Interviewer: The binder covers a patch of helices, strands and loops on a bacterial PARP catalytic domain-containing protein.

The target sequence is: MDREMQRYEFPWPDSEKGYNLFPQQLEDDPNVLFHGTAAENFDAIVNEGFKSAAELGSGTDLDFKLSSISYAKSSNQSLAHVCQIRDNGNGGDYVVFAVEFVSIQVPGIRNNPIDIHVDNPNIKPTIIGYCEIPSNYVFR

The starting minibinder is: GLSEEERFVKALYRILTKLYEEVDPEKASDEEFEKFLEEFKKEMSEDPDVSEEYLEKVNSIESRDEFLSKTFYYLLS

Predicted starting complex, target first:
């Protein structure tokens, strides 16, 4: 039985504190990775797990990304990503999940120094935490 | 063939993978970050996969937060 998902308070990151969202023990764990998304997806992800664009029926023309899901190795990367998406779009609320894999060194996962791409839909991480990103936060 | 954006993403992965091995730009001092950014811009300017349009975007980066947001926008999409 996996651990309970924990909510983490948003730490209001900035250039002096750094941009990481979670405790250092999670940030330093090589099997703990991060994924940012719109807050409206929260319930679906918690109840059904993460799904690729193909599984969601998005109809995107990015074939190489249709069946895979990317996870960042540091939460600061996920934070920067969602804040830029929010700022380029119409705003909205976002969340960053912390997830745990049994192993990332397996077939079906492309492992890079910066992130991973999970090509095998049967490899699903456990959600171990999340941090809500306030809509008024400015990434500076 | 690959679009200009796809080529840019490929260059980002190649160059950042190399540079992150030496320096974590999030944890670097301001002086170390400025050296990282200078090297990043140099590498991107020399990479044949980086078009003039995307090089202009890279050269506009002036701070740590801009580096993070403007590069990871492309990497994690």
């Amino acid at each position: 039985m996996d651990r309970e998902m924990q909510r983490y308070e948003f730490p209001w990151p900035d250039s002096e504190k750094g941009y990481n969202l979670f405790p250092q023990q999670l940030e330093d764990d090589p099997n703990v990775l991060f994924h940012g998304t719109a807050a409206e997806n929260f319930d679906a992800i918690v109840n059904e797990g993460f799904k690729s664009a193909a599984e969601l029926g998005s109809g995107t023309d990015l074939d190489f990304k249709l069946s895979s899901i990317s996870y960042a190795k540091s939460s600061n990367q996920s934070l920067a990503h969602v804040c830029q998406i929010r700022d380029n779009g119409n705003g909205g609320d976002y969340v960053v999940f912390a997830v745990e894999f049994v192993s990332i060194q397996v077939p079906g996962i492309r492992n890079n120094p910066i992130d991973i791409h999970v090509d095998n839909p049967n490899i699903k991480p456990t959600i171990i935490g999340y941090c809500e990103i306030p809509s008024n936060y400015v990434f500076r | 063939g690959l679009s200009e954006e796809e080529r840019f993403v490929k260059a980002l992965y190649r160059i950042l993978t190399k540079l992150y091995e030496e320096v974590d730009p999030e944890k670097a001092s301001d002086e170390e970050f400025e050296k990282f950014l200078e090297e990043f811009k140099k590498e991107m300017s020399e990479d044949p996969d980086v078009s003039e349009e995307y090089l202009e975007k890279v050269n506009s980066i002036e701070s740590r937060d801009e580096f993070l947001s403007k590069t990871f926008y492309y990497l994690l999409s």

What kind of evidence do we have?

Designer: Every structure and change in binding here is a computational prediction, not an observation. Each step makes replacements in the best binder so far, the parent, and is compared with it.

Interviewer: What do E6->F and Y20->V do in helix 1?

Designer: Together they are predicted to be very damaging. In the parent, E6 only grazes target L62, and Y20 target Q77. The variant cannot be placed reliably, and those faint contacts don't explain why.

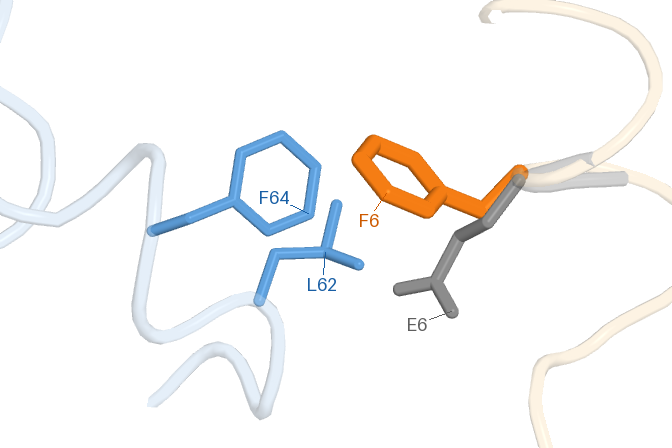
E6->F overlaid on the parent's pose, with the old side chain gray, the new orange, and target L62 and F64 blue. Only one of the repeated predictions is pictured each time, with dashes for its possible hydrogen bonds; the description keeps to bonds found in a majority of the models.

Interviewer: And L16->M in that helix, with E26->I in the following loop?

Designer: Predicted binding is reduced, and the pose is uncertain. L16 rests against target I114, while E26 touches target N76 and hydrogen-bonds to the backbone of target Y19. Isoleucine's side chain cannot make that bond, though either replacement could be responsible.

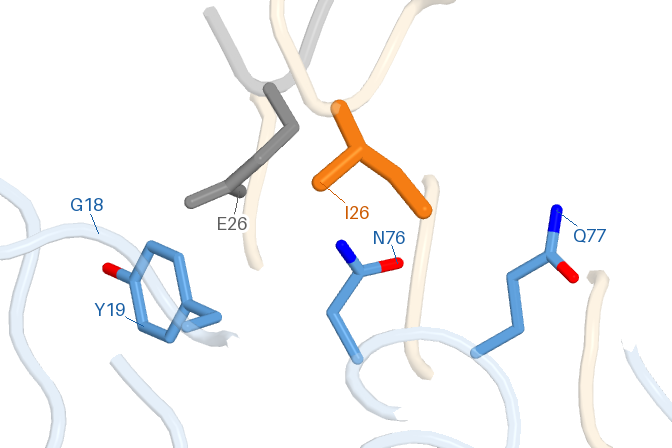
E26->I with target Y19, N76 and Q77.

Interviewer: What about E26->Q alone?

Designer: It is computed to be strongly unfavorable, with no dependable pose. Glutamine keeps the size and can still hydrogen-bond, so the negative charge may matter, although the parent's contacts with target Y19 and N76 don't show how.

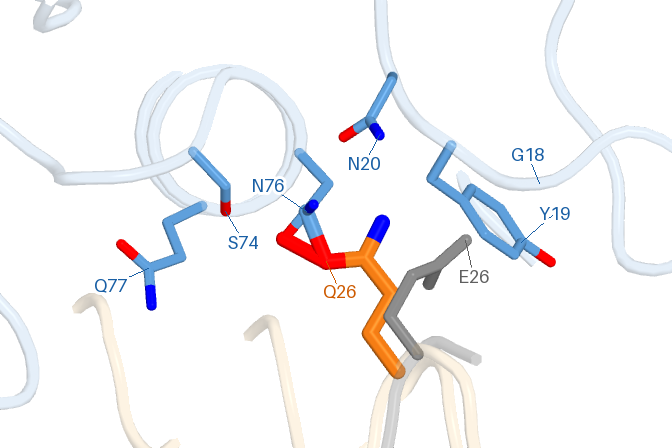
E26->Q with target Y19, S74 and N76.

Interviewer: How about Y73->S in helix 4 and L76->N in the tail?

Designer: Predicted binding is greatly reduced. Y73 lies against target Q84 and I85, and L76 nestles among target A72, Q77, H81 and D115. Small polar side chains probably give up much of that packing, but no clear pose emerges.

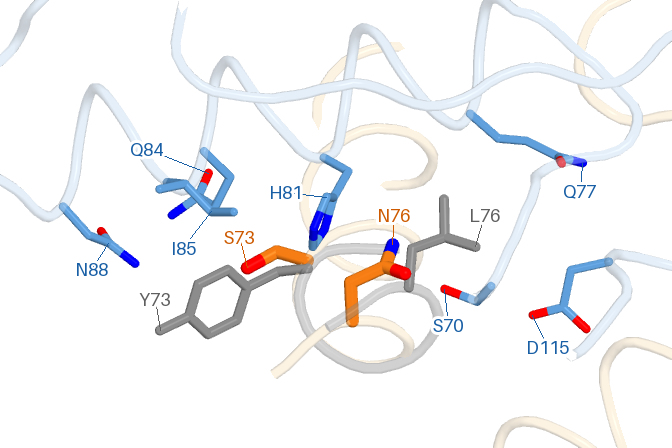
Y73->S and L76->N overlaid on the parent's pose, near target H81, Q84 and I85.

Interviewer: And L76->E by itself?

Designer: That is predicted to be severely damaging, leaving the binder's position unresolved. Burying a negative charge where leucine sits, beside the acidic target D115, is a plausible cause.

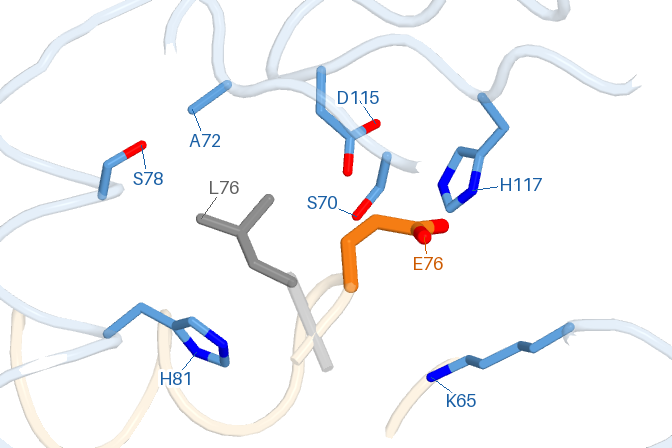
L76->E overlaid on the parent's pose, near target A72, H81 and D115.

Interviewer: What happens with L68->I and F72->Y in helix 4?

Designer: The pair is computed to be highly unfavorable. L68 contacts target Y19 and F139, and F72 contacts target Q77 and I114. The altered branching or the added hydroxyl may fit poorly, but there is no trustworthy pose to check.

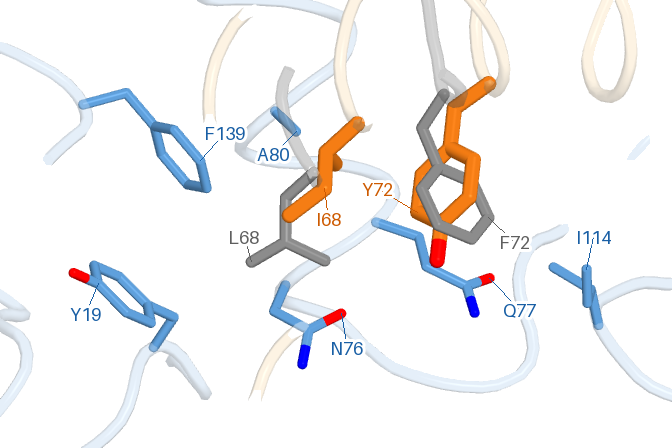
L68->I and F72->Y with target Y19, Q77, I114 and F139.

Interviewer: And S60->K in helix 3, with D65->N in helix 4?

Designer: They are predicted to be tolerated, without a gain, so the parent stays. Position 60 has no lasting target contact either way. N65 keeps aspartate's contacts with target F139 and R140, adding target Y19 and a hydrogen bond to the R140 backbone. Binder E26 meanwhile trades target Y19 and N76 for S74 and Q77.

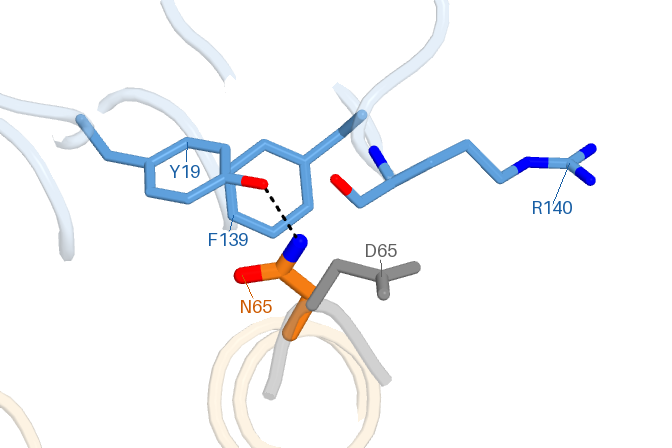
D65->N with target Y19, F139 and R140.

Interviewer: What of E66->Q and L68->R, both in helix 4?

Designer: Predicted binding is sharply reduced, with no settled pose. E66 has no consistent target partner, so suspicion falls on putting a charge where leucine meets the rings of target Y19 and F139. This step cannot separate the two replacements.

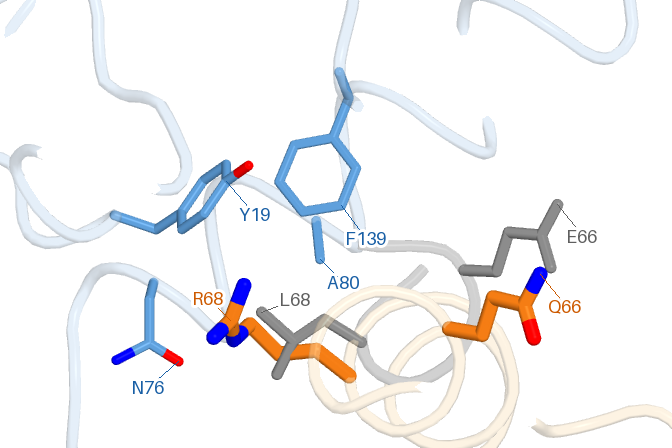
E66->Q and L68->R with target Y19, N76 and F139.

Interviewer: How does L75->I in the tail fare?

Designer: It is predicted to be highly advantageous, and becomes the parent. Leucine only brushes target I114 and D115, whereas isoleucine sits against I114 and its backbone hydrogen-bonds to target K65. Branching nearer the backbone may help position the tail. Elsewhere, binder L2, E6 and E21 gain contacts with target L62, D61 and P113 respectively, while E26 leaves target Y19 and N76.

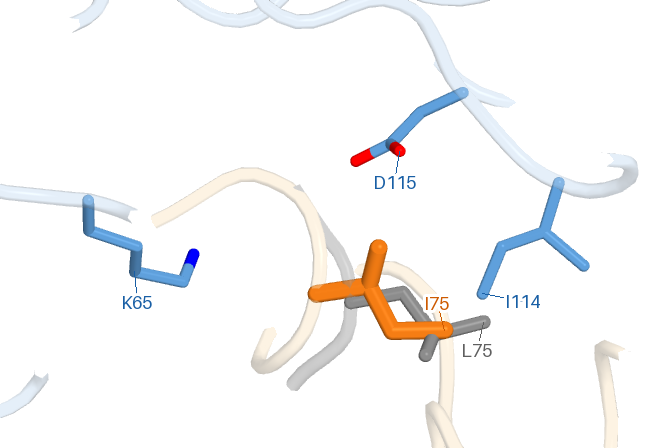
L75->I with target K65, I114 and D115.

Interviewer: And L76->F next door?

Designer: It is computed to be very unfavorable. Phenylalanine keeps target A72 and H81 but exchanges Q77 for D115. Although binder Y13 gains a hydrogen bond to target N112, L16 and I75 both lose target I114, so the ring may disturb nearby packing.

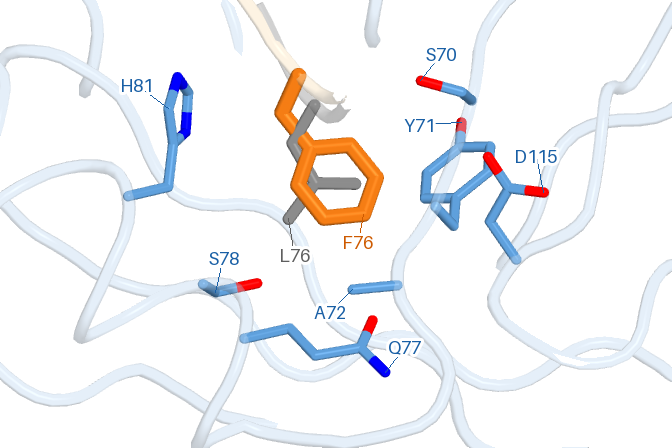
L76->F with target A72, Q77, H81 and D115.

Interviewer: What if S69->R in helix 4 accompanies L76->F?

Designer: Predicted binding is improved, and both are carried forward. Serine touches only target F139. Arginine also reaches target A80 and Q84, hydrogen-bonding to Q84 and the F139 backbone. F76 now retains target Q77, and its backbone bonds to target H81. Since L76->F alone is unfavorable, the gain points to arginine, probably through its reach and hydrogen-bond donors.

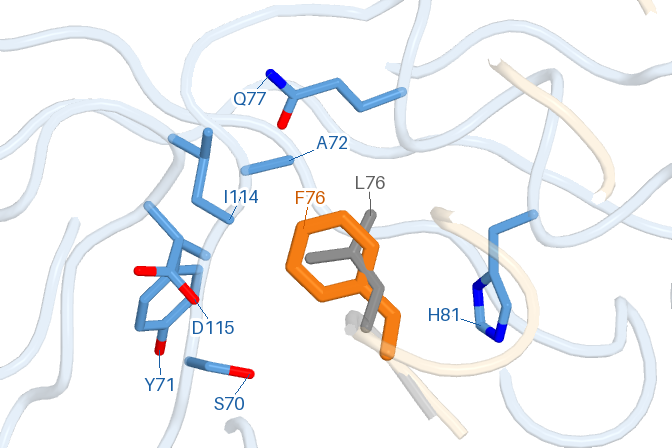
L76->F with target A72, H81, I114 and D115.

Interviewer: What does V9->D do in helix 1?

Designer: It is predicted to be badly damaging, and the binder has no reliable placement. Valine leans on target L62, a hydrophobic contact that a charged aspartate would presumably serve poorly.

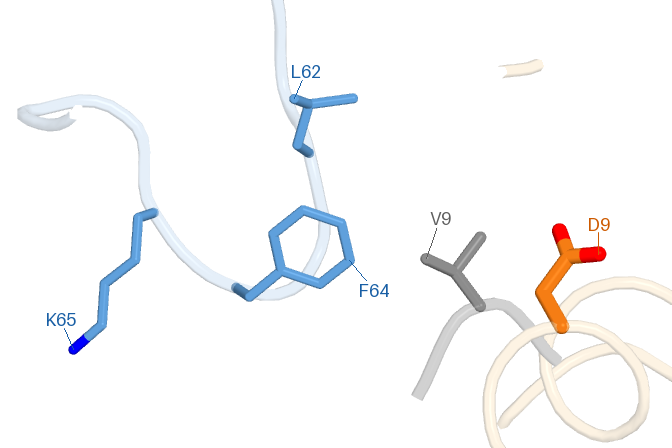
V9->D with target L62, F64 and K65.

Interviewer: And R69->A with F76->M?

Designer: Predicted binding is much reduced, and the pose shifts. Alanine touches target Y19, N76 and F139 but lacks arginine's hydrogen bonds. Of phenylalanine's partners, methionine keeps only target H81. Either loss may contribute, and a new salt bridge from binder D24 to target K73 does not compensate.

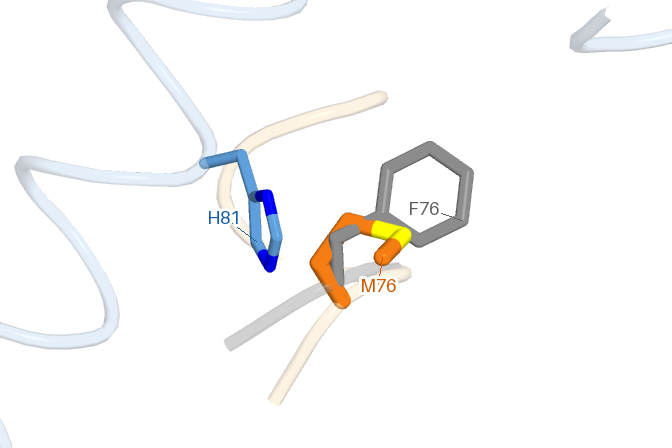
F76->M beside target H81, with the parent overlaid on the new pose.

Interviewer: How about E6->F with F76->Y?

Designer: This pair is computed to be favorable, and both enter the parent. E6 hydrogen-bonds to the backbone of target D61 but sits near its negative charge, while F6 makes no lasting contact. Y76 keeps only target H81. The pose shifts, bringing binder Y13 against target H117 and E26 back to target Y19 and N76, as L2 and V9 leave target L62. Relief of repulsion or the new seating may help, but neither replacement can take sole credit.

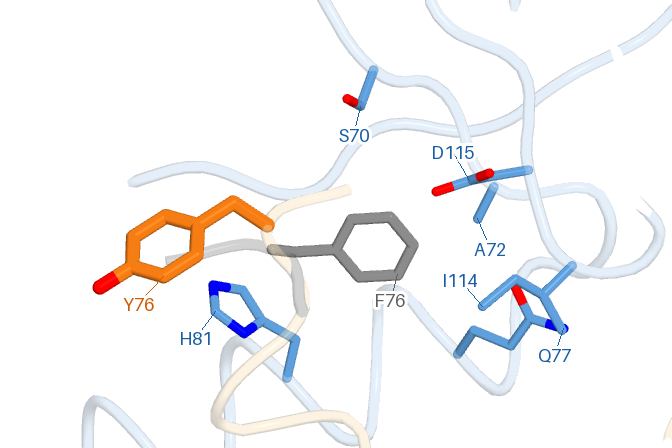
F76->Y with target A72, Q77, H81 and D115.

Interviewer: What follows from F6->M and E21->Y in helix 1?

Designer: They are predicted to be strongly damaging. Position 6 still has no steady partner, and position 21 still meets target P113, so local contacts explain little. Farther away, Y13 loses its packing against target H117, R69 loses its bond to the target F139 backbone, and E26 changes hydrogen-bond partners.

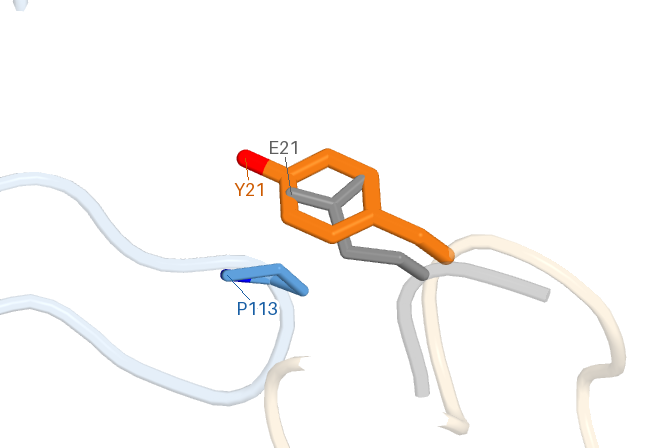
E21->Y with target P113.

Interviewer: And Y76->L, restoring the starting residue?

Designer: Predicted binding is greatly reduced. Leucine adds target A72 and Q77 to the H81 contact, yet the backbones of binder F72 and Y73 lose their hydrogen bonds to H81, and Y13 no longer rests on target H117. In this parent, tyrosine may support a better seating of the whole binder.

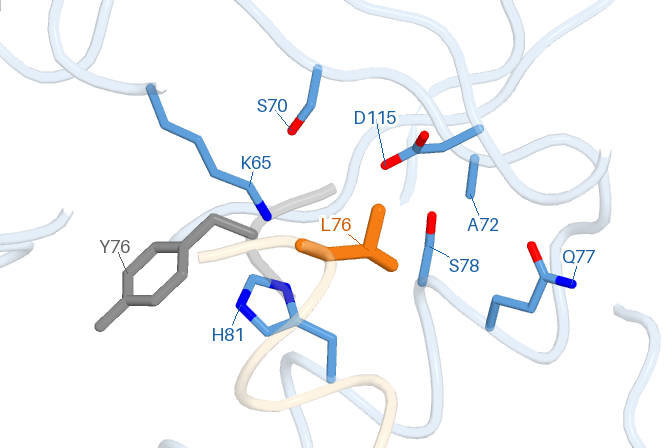
Y76->L with target A72, Q77 and H81.

Interviewer: What about R69->A with S77->Y at the binder's tip?

Designer: The combination is computed to be highly unfavorable, with no credible pose. Alanine cannot make arginine's bonds to target Q84 and F139. S77 tucks against target S70, Y71 and A72, its backbone bonding to target G36 and S78, and tyrosine may be too bulky there. The effects cannot be separated.

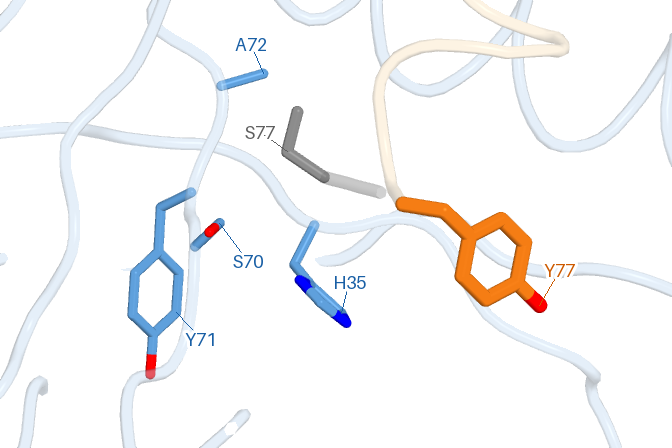
S77->Y overlaid on the parent's pose, near target H35, S70, Y71 and A72.

Interviewer: Which design ranks best overall?

Designer: The one carrying E6->F, S69->R, L75->I and L76->Y. Its predicted binding is greatly improved over the start, and its interface is modelled with confidence.

Its sequence is: GLSEEFRFVKALYRILTKLYEEVDPEKASDEEFEKFLEEFKKEMSEDPDVSEEYLEKVNSIESRDEFLRKTFYYIYS

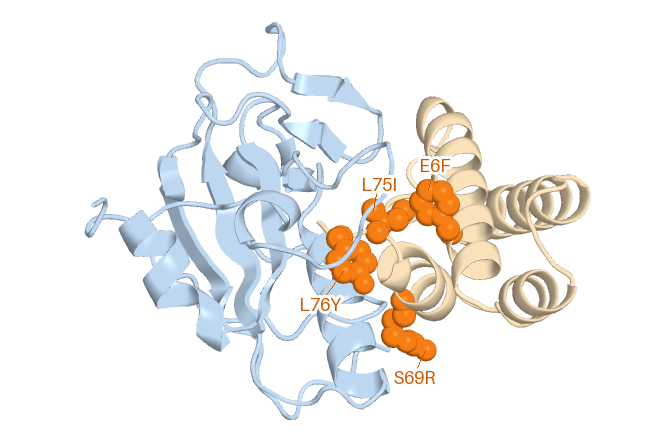
The final complex, with the target pale blue, the binder pale orange and side chains that differ from the start as orange spheres.

Interviewer: So what does this target want from a binder?

Designer: The predictions favor arginine at binder position 69, reaching target Q84 and F139, and isoleucine at 75 against target I114. In the final setting they prefer tyrosine to leucine at 76, beside target H81, which also hydrogen-bonds to the binder's backbone.

Around these, the favored design keeps hydrophobic L68, aromatic F72 and Y73, a small S77 and an acidic E26. Helix 1 covers target P113 and I114, with Y13 bonding to target N112, D115 and H117. Apart from E26, support for these comes from contacts or paired replacements.

The predictions argue against aspartate at 9, glutamate at 76 and removing the charge at 26, and more tentatively against charge at 68 or bulk at 77. They also favor judging a side chain in context, since more local contact can come with a poorer interface overall.